# Designing a minibinder against sulfur carrier protein ThiS adenylyltransferase

The site posed a problem of mixed chemistry: a helix bearing leucine and isoleucine side chains, interspersed with arginines and lysines, next to a loop offering proline and more arginine. A partner had to cover greasy surface while accommodating the positive charges around it. The target was sulfur carrier protein ThiS adenylyltransferase from Pseudomonadota, and the binder was a 90-residue helical protein.

Target sequence: MESPTAAFDYFTAFQRNLGFLTRAEQEKLRHARVAIAGLGGTGGAQVHALCRMGIGAFSLADPDVFELVNFNRQIGATMNSIGRAKTAVMAELVHSINPEADVRLFANGVSPENIAAFLDGVDVVVDSLDFYCFRERFLLYRSARERGIWVITSPPLGFGYTLLVFDPKGMSFEDYFAFEEGMSEFELSVSLIAGIAPRPWLMQYQTQGGLDPKGHRLPSVGAAPFMIAGVIATEVMNLLTRRQPSIAVPELIQFDALLRRFRRARYRWGMRGPIQRLKIALLRRKLPH

Starting binder: MREELSDLFDEDDPDFYDEIADFFAEYIGEDGKLDKEKLVRDLSENIEEFFEVVRDFFPDEEERRRFYRLMARFMRRNGVSEEFIRRFSE

Computed backbone of the complex, before any changes:
Amino acid sequence: MESPTAAFDYFTAFQRNLGFLTRAEQEKLRHARVAIAGLGGTGGAQVHALCRMGIGAFSLADPDVFELVNFNRQIGATMNSIGRAKTAVMAELVHSINPEADVRLFANGVSPENIAAFLDGVDVVVDSLDFYCFRERFLLYRSARERGIWVITSPPLGFGYTLLVFDPKGMSFEDYFAFEEGMSEFELSVSLIAGIAPRPWLMQYQTQGGLDPKGHRLPSVGAAPFMIAGVIATEVMNLLTRRQPSIAVPELIQFDALLRRFRRARYRWGMRGPIQRLKIALLRRKLPH
Amino acid sequence: MREELSDLFDEDDPDFYDEIADFFAEYIGEDGKLDKEKLVRDLSENIEEFFEVVRDFFPDEEERRRFYRLMARFMRRNGVSEEFIRRFSE
């Protein structure tokens, strides 16, 4: 019996995408570069999904290694990857699916020294930074905006998510979240929560036992990253192919799979709107200092 | 010093509305007076969003009714029209 060919062929590998993508659209994905900042909670699953969609180039940034506490939600976290750099493990995953993929690694995370290289040739940025990475997030969003690059983020919220798409010519990250110079970490956190959870539906089922803001630990279940991976991969495809108009901030999508709720909404003033200021005041009372 | 906001505090549950006091404090001008025109405009233009936030943060119907009663009392004492105040009796 003759052995099957071992040679990788891109269109053979991704042929089942055809019929929902034209060949020309698949070629756009093949030649696109997506930058992912953060490979922890949601970033690893997003890299995986984008790779299976046929994205041909990646710029991956994360300063951490995989640990046992990542196992409930992080796709690269296995008994074989404990102690390994997240960038290295995720590059191996990408190349195990597409050996032709061009993968650039930023194993110290994003920083002022590497941000130009991280964004070089990038068509779309995905923000998957940890909640408390405020300095890195400001650098990422400002630098991408200056270069005319779209940024997508989809924060996990219990058994759901919010999809936020930042048009470099639209409302800025700072304006949507009402971020201001001189805010404390607590003030930044409250504003971030207000903007990523426009409706705090998860409060209907959130228990008290998992929240540790002093230790920078927030509850996160593995179901959300997998839902988010599909949503992000679809939105990246849409930005590259222009199949549909993008829903950019201050428009957004929110979904909760446990409560079976879907919402498309617009917050004309982002978190600076008068009712959102009330929401922020209420959140301050609920969050430990 | 919450004298301008004393109408928001229920004697039976004085801490229940501290976060609401913070909201109305933003409408207190440098002269110490409520900017009722700005308050009415902001609430009118965003009334459904306001109802959503209140439902999300006060899921218990009794607590929600008490919130609206205290809010109506505060607005009435500061010269807000009864026509507008009735929008919060739903």

All structures and binding effects here were predicted, and none was measured.

At the start, the binder's helix 2 lay along the target helix from R277 to R285. Its helix 3 ran from the target's P274 and I275 toward the loop carrying R199 and P200. A script chose the edits, all in the binder, and each step was compared with the reference, the best design up to that point.

## Step 1: N46->L, V53->I and F58->E

As a result of N46->L, V53->I and F58->E, much predicted affinity was lost. Binder N46 had rested on target I275, V53 on I275, L278 and K279, and F58 on L282. The variant could not be placed reliably, so its new contacts were unknown. Two edits added hydrophobic character and one introduced a charge, but their effects could not be separated here.

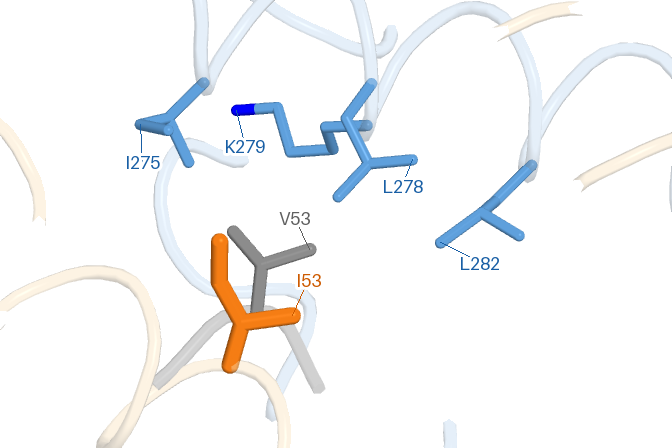
V53->I laid onto the earlier pose near target I275, L278, K279 and L282, with the old side chain gray, the new one orange and target residues blue. In every panel, a dashed line is a polar contact in that particular model; only those that persist from model to model count as bonds in the text.

## Step 2: F58->E

The F58->E variant, built from the unchanged reference, was predicted to be a far weaker binder. In the loop after helix 3, F58 had covered target L282; with glutamate there, no convincing complex emerged. A carboxylate is presumably a poor partner for that leucine. This edit alone could account for step 1, leaving its companions unjudged.

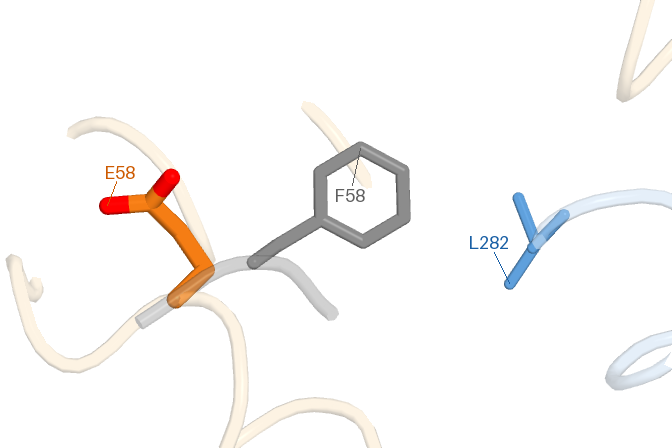
F58->E laid onto the earlier pose beside target L282.

## Step 3: F23->W, D42->L and V53->Y

My reading of the prediction was that F23->W, D42->L and V53->Y greatly weakened binding. The original side chains had met the target at L278, at P274 and across I275, L278 and K279, respectively. The variant's placement was uncertain. Tyrosine may have been too bulky for the valine's space, but no edit was isolated.

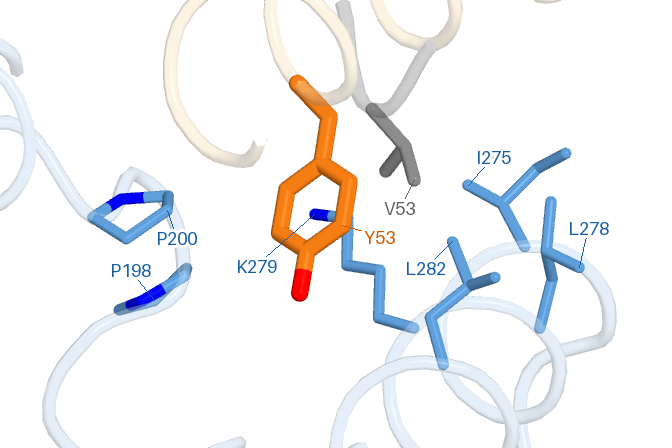
V53->Y with target P198, P200, I275, L278, K279 and L282.

## Step 4: D18->E

With D18->E, predicted affinity was gained. This helix 2 residue only grazed target R285, before and after. The differences lay elsewhere: binder D22 formed a salt bridge with R285 and F23 reached target L282, while V53 lost contact with L278. Glutamate favors helices more than aspartate does, so I suspect it helped helix 2 settle against the target. This design became the reference.

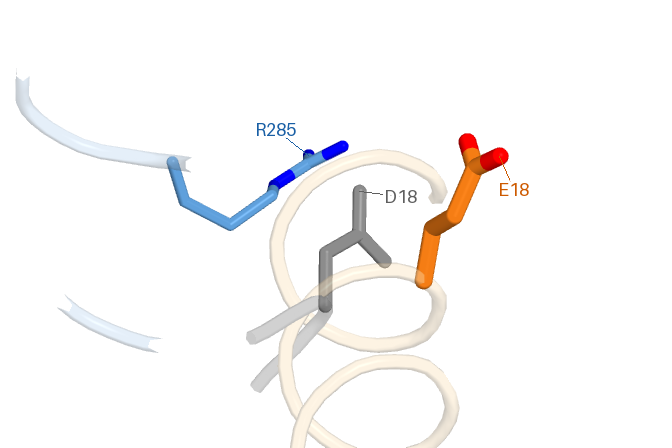
D18->E beside target R285.

## Step 5: F24->I, N46->R and D56->M

The variant carrying F24->I, N46->R and D56->M was modelled as a much weaker binder, and was discarded. Binder F24 had brushed target L278, N46 had lain on I275, and D56 had touched P200 and formed a salt bridge with R199. No dependable arrangement replaced these contacts. Moving toward positive charge against a basic surface may have hurt, as might disturbing the binder's own packing at F24.

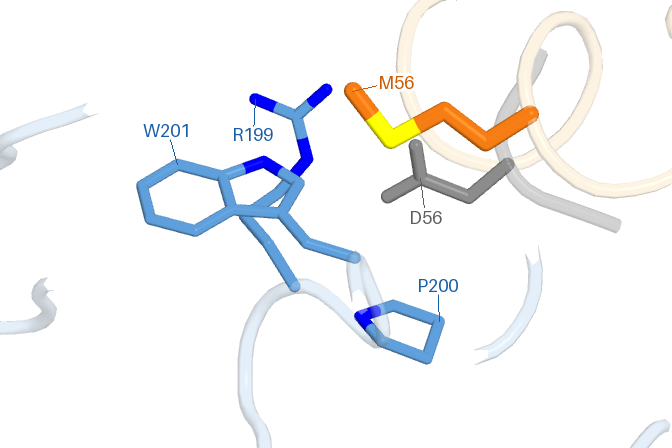
D56->M laid onto the earlier pose near target R199, P200 and W201.

## Step 6: F50->L

I took F50->L to leave predicted binding about unchanged. On helix 3, F50 had spanned target I275 and L278, whereas leucine reached only I275. Binder F23 also lost target L282, and binder K38 came near the like-charged target R277. A smaller hydrophobe apparently sufficed, but the reference kept phenylalanine.

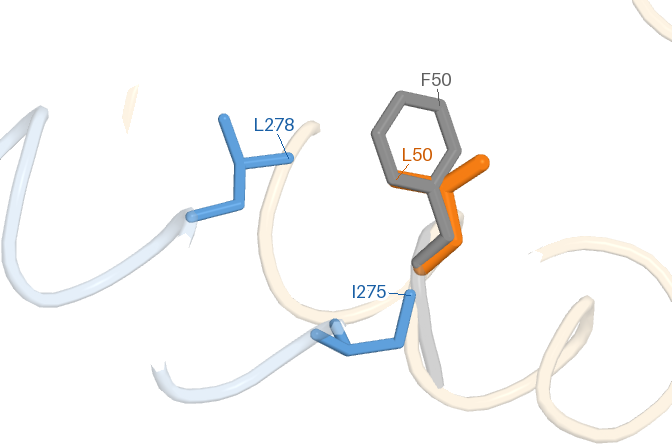
F50->L with target I275 and L278.

## Step 7: E19->V and F23->W

Together, E19->V and F23->W brought a gain in computed affinity. Binder E19 had leaned on target R285; valine kept that contact and added A281 and L282, a patch suited to a small hydrophobe. Binder F23 had touched target L278 and L282; tryptophan lay against R277 and L278 and hydrogen-bonded to the P274 backbone, which a phenyl ring cannot do. Binder E18 also settled against R285.

Both edits entered the reference, though neither could claim the credit alone. Tryptophan's fit here shifted suspicion in step 3 toward D42->L or V53->Y.

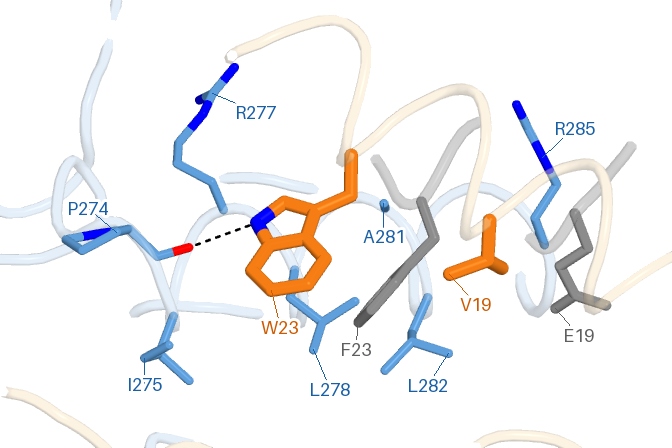
F23->W and E19->V with target P274, I275, R277, L278, A281, L282 and R285.

## Step 8: E52->K

Built from the new reference, the E52->K variant was expected to bind far more weakly. From helix 3, E52 had formed salt bridges with target R199 and R263. Lysine still lay against R199, but now put positive charge beside positive charge. Trading attraction for repulsion was the likely cause.

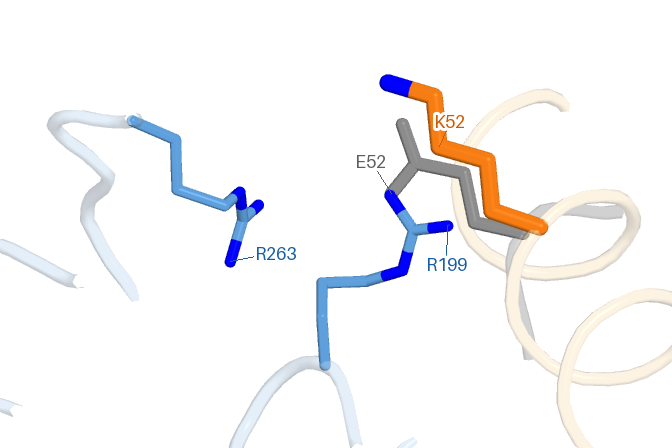
E52->K with target R199 and R263.

## Step 9: E18->D and E49->K

Judging by the model, E18->D and E49->K severely weakened binding, and the pair was dropped. Binder E18 had by now formed a salt bridge with target R285, while E49 lay on Y267 and I275 and hydrogen-bonded to Q276. The variant had no well-defined position on the target. Since the starting design had accommodated D18, I suspected mainly the charge reversal at 49, though it was not tested alone.

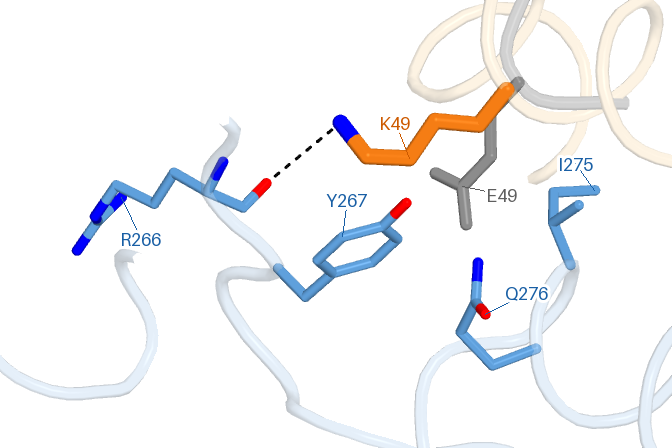
E49->K with target R266, Y267, I275 and Q276.

## Step 10: V53->E

V53->E cost a great deal of predicted affinity. The valine had sat against target I275, L278 and K279, and the glutamate variant gave no trustworthy binding geometry. The nearby lysine might seem to invite an acid, but burying a carboxylate among aliphatic side chains probably cost more than any charge pairing could repay.

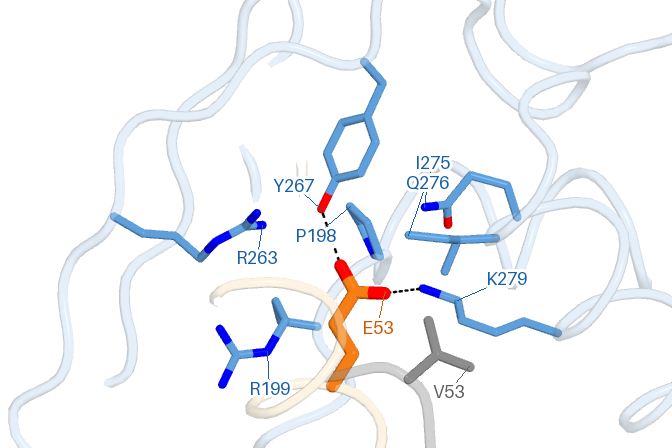
V53->E with target P198, R199, R263, Y267, I275, Q276 and K279.

## Step 11: D56->I

The D56->I variant was predicted to be neither appreciably stronger nor weaker than the reference, which kept D56. Isoleucine gave up the salt bridge to target R199, retained P200 and reached W201, M203 and Q204. Binder E48 picked up R199, and D15 and W23 made new contacts with target R285 and R277. Meanwhile E49, E52 and F57 lost target Y267, R263 and P200, respectively. Gains and losses seemed to cancel, suggesting that losing the charge at 56 did not by itself explain step 5.

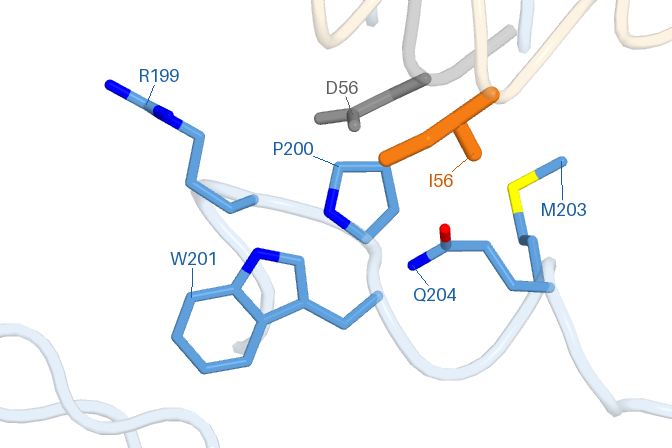
D56->I with target R199, P200, W201, M203 and Q204.

## Step 12: L43->F

My expectation from the model was that L43->F weakened binding. On helix 3, L43 had only skimmed target I275, and phenylalanine made no lasting contact with the target. So small a difference explained little; the ring may instead have disturbed the binder's own packing.

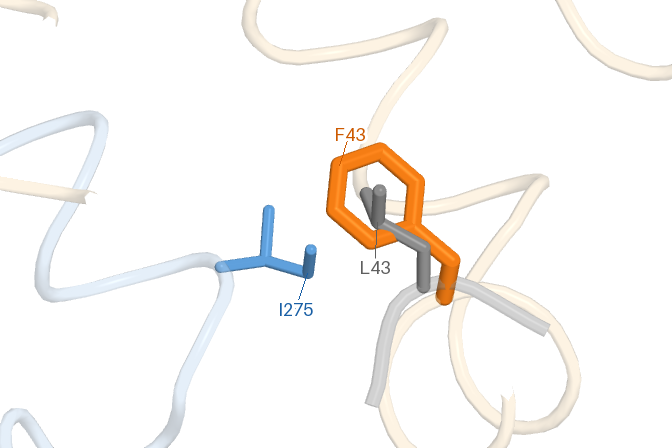
L43->F near target I275.

## Step 13: D42->T

As a result of D42->T, predicted affinity fell. Both side chains rested on target P274, so the contacts did not explain the loss. Removing a negative charge near a basic surface, or placing a beta-branched residue in helix 3, could have contributed.

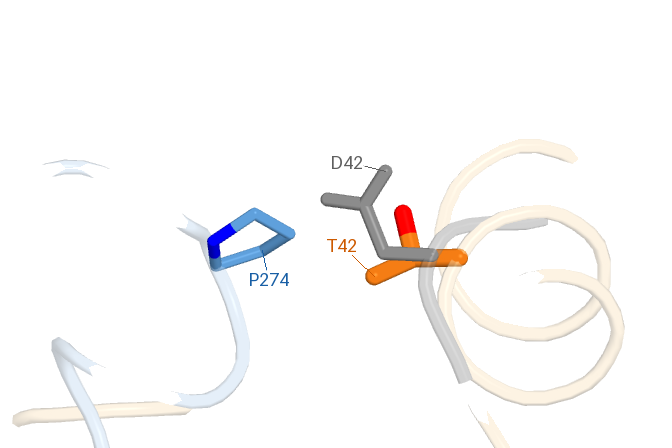
D42->T beside target P274.

## Step 14: D42->Q, E49->R and F57->L

The D42->Q, E49->R and F57->L variant was computed to bind far more weakly, with no credible docking arrangement. Besides the contacts of D42 and E49, it put at risk the broad reach of binder F57 across target P200, M203, K279, L282, L283 and K286. Leucine would probably fill that space less well. As in step 9, position 49 had also turned positive, but blame could not be apportioned.

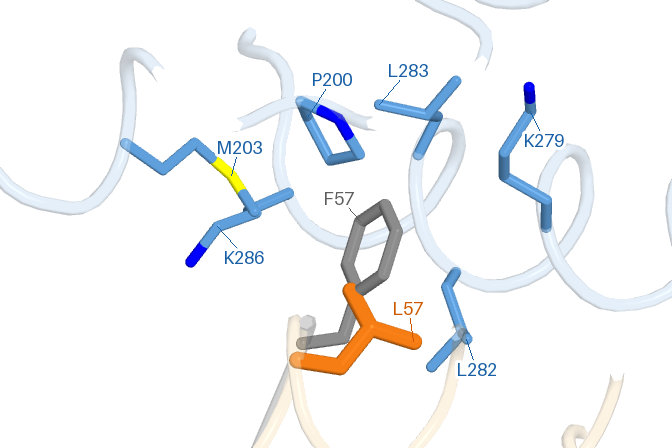
F57->L laid onto the earlier pose among target P200, M203, K279, L282, L283 and K286.

## Step 15: D15->E, D22->E and A25->S

By my reading, D15->E, D22->E and A25->S strengthened predicted binding. Binder D22 had been just within reach of target A281; the longer glutamate lay against it and formed salt bridges with R284 and R285. E15 came to graze R285, while position 25 stayed clear of the target and E18 lost its packing on R285. The new salt bridges were the most plausible explanation, although E22 was not isolated. All three edits passed into the reference.

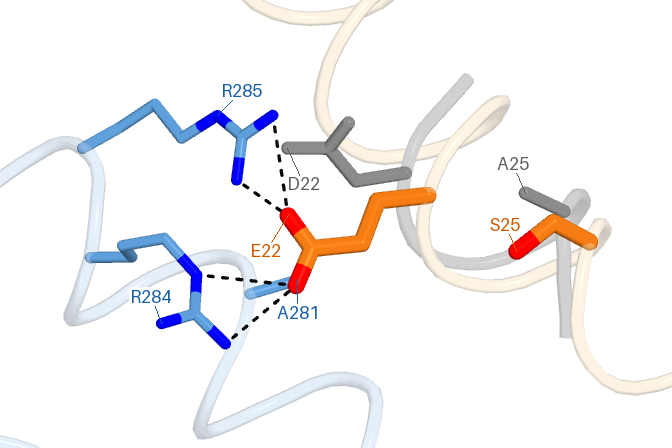
D22->E and A25->S with target A281, R284 and R285.

## Step 16: E18->Y, D56->E and F67->E

With E18->Y, D56->E and F67->E, modelled affinity dropped sharply. Tyrosine lost the backbone hydrogen bond between binder E18 and target R285. E56 touched target P200 and W201 but abandoned R199, and binder E49 and E52 lost target Y267 and R263. On helix 4, F67 had lightly touched target L278, which glutamate did not. Similar losses around 56 had been tolerated in step 11, so I suspected the other edits, particularly a charge at 67 that may have upset the binder's core.

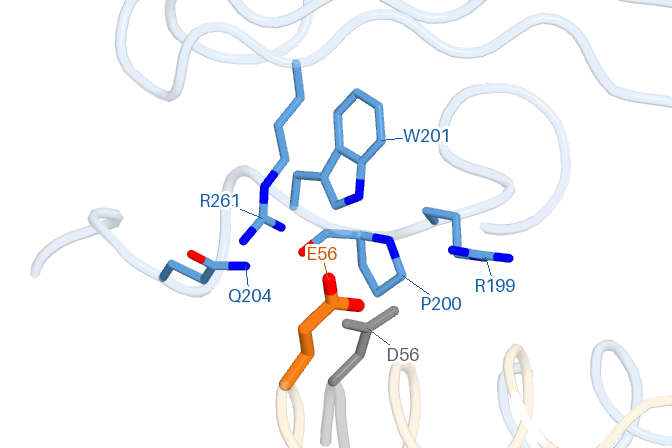
D56->E with target R199, P200, W201, Q204 and R261.

## Step 17: E15->L, Y27->H and E52->D

The variant with E15->L, Y27->H and E52->D was predicted to be a weaker binder than the reference. Leucine at 15 made fuller contact with target R285, while histidine lost the faint contact of binder Y27 with target P274. The shorter D52 kept the salt bridge to target R199 but not to R263. That lost reach was a plausible cause, though not a separately tested one.

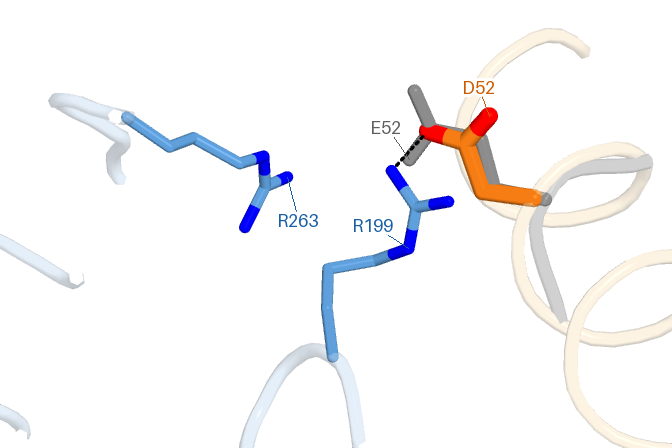
E52->D with target R199 and R263.

## The resulting design

The best design came from step 15. It carried D15->E, D18->E, E19->V, D22->E, F23->W and A25->S, all on helix 2. It was predicted to bind far better than the start, with a confidently modelled interface.

Final binder: MREELSDLFDEDDPEFYEVIAEWFSEYIGEDGKLDKEKLVRDLSENIEEFFEVVRDFFPDEEERRRFYRLMARFMRRNGVSEEFIRRFSE

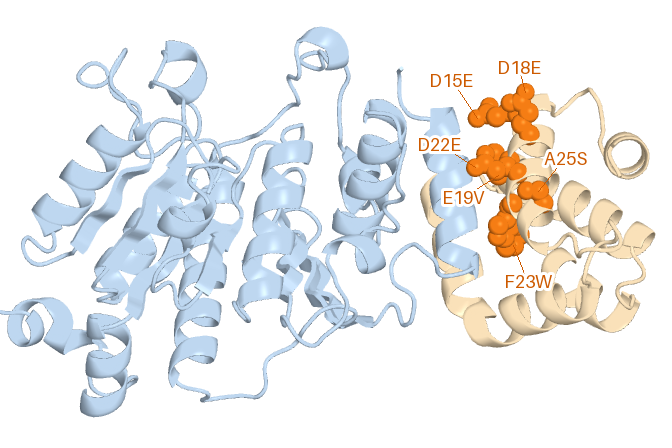
The final complex, with the target pale blue, the binder pale orange and side chains that differ from the start as orange spheres.

## What this target wants

The predictions favored a hydrophobic center bordered by acids. On the binder, that meant valine at 53 against target I275 and K279, phenylalanine or leucine at 50 against I275, and phenylalanines at 57 and 58 around L282, with F57 extending to P200 and M203. On helix 2, they favored the pairing of a small hydrophobe at 19, over target A281 and L282, with tryptophan at 23, along R277 and L278.

Around this center, the preferred designs used long acidic side chains: E18 near target R285, E22 for R284 and R285, E26 for R277, and E52 for R199 and R263. Binder E49 hydrogen-bonded to target Q276, aspartate did better than threonine at 42, and position 56 accepted either aspartate or isoleucine.

The predictions argued against acids at the hydrophobic positions 53 and 58, lysine at 52 and phenylalanine at 43. Less directly, since these came only in combinations, they discouraged positive charge at 46 or 49, a bulky ring at 53 and a smaller side chain at 57.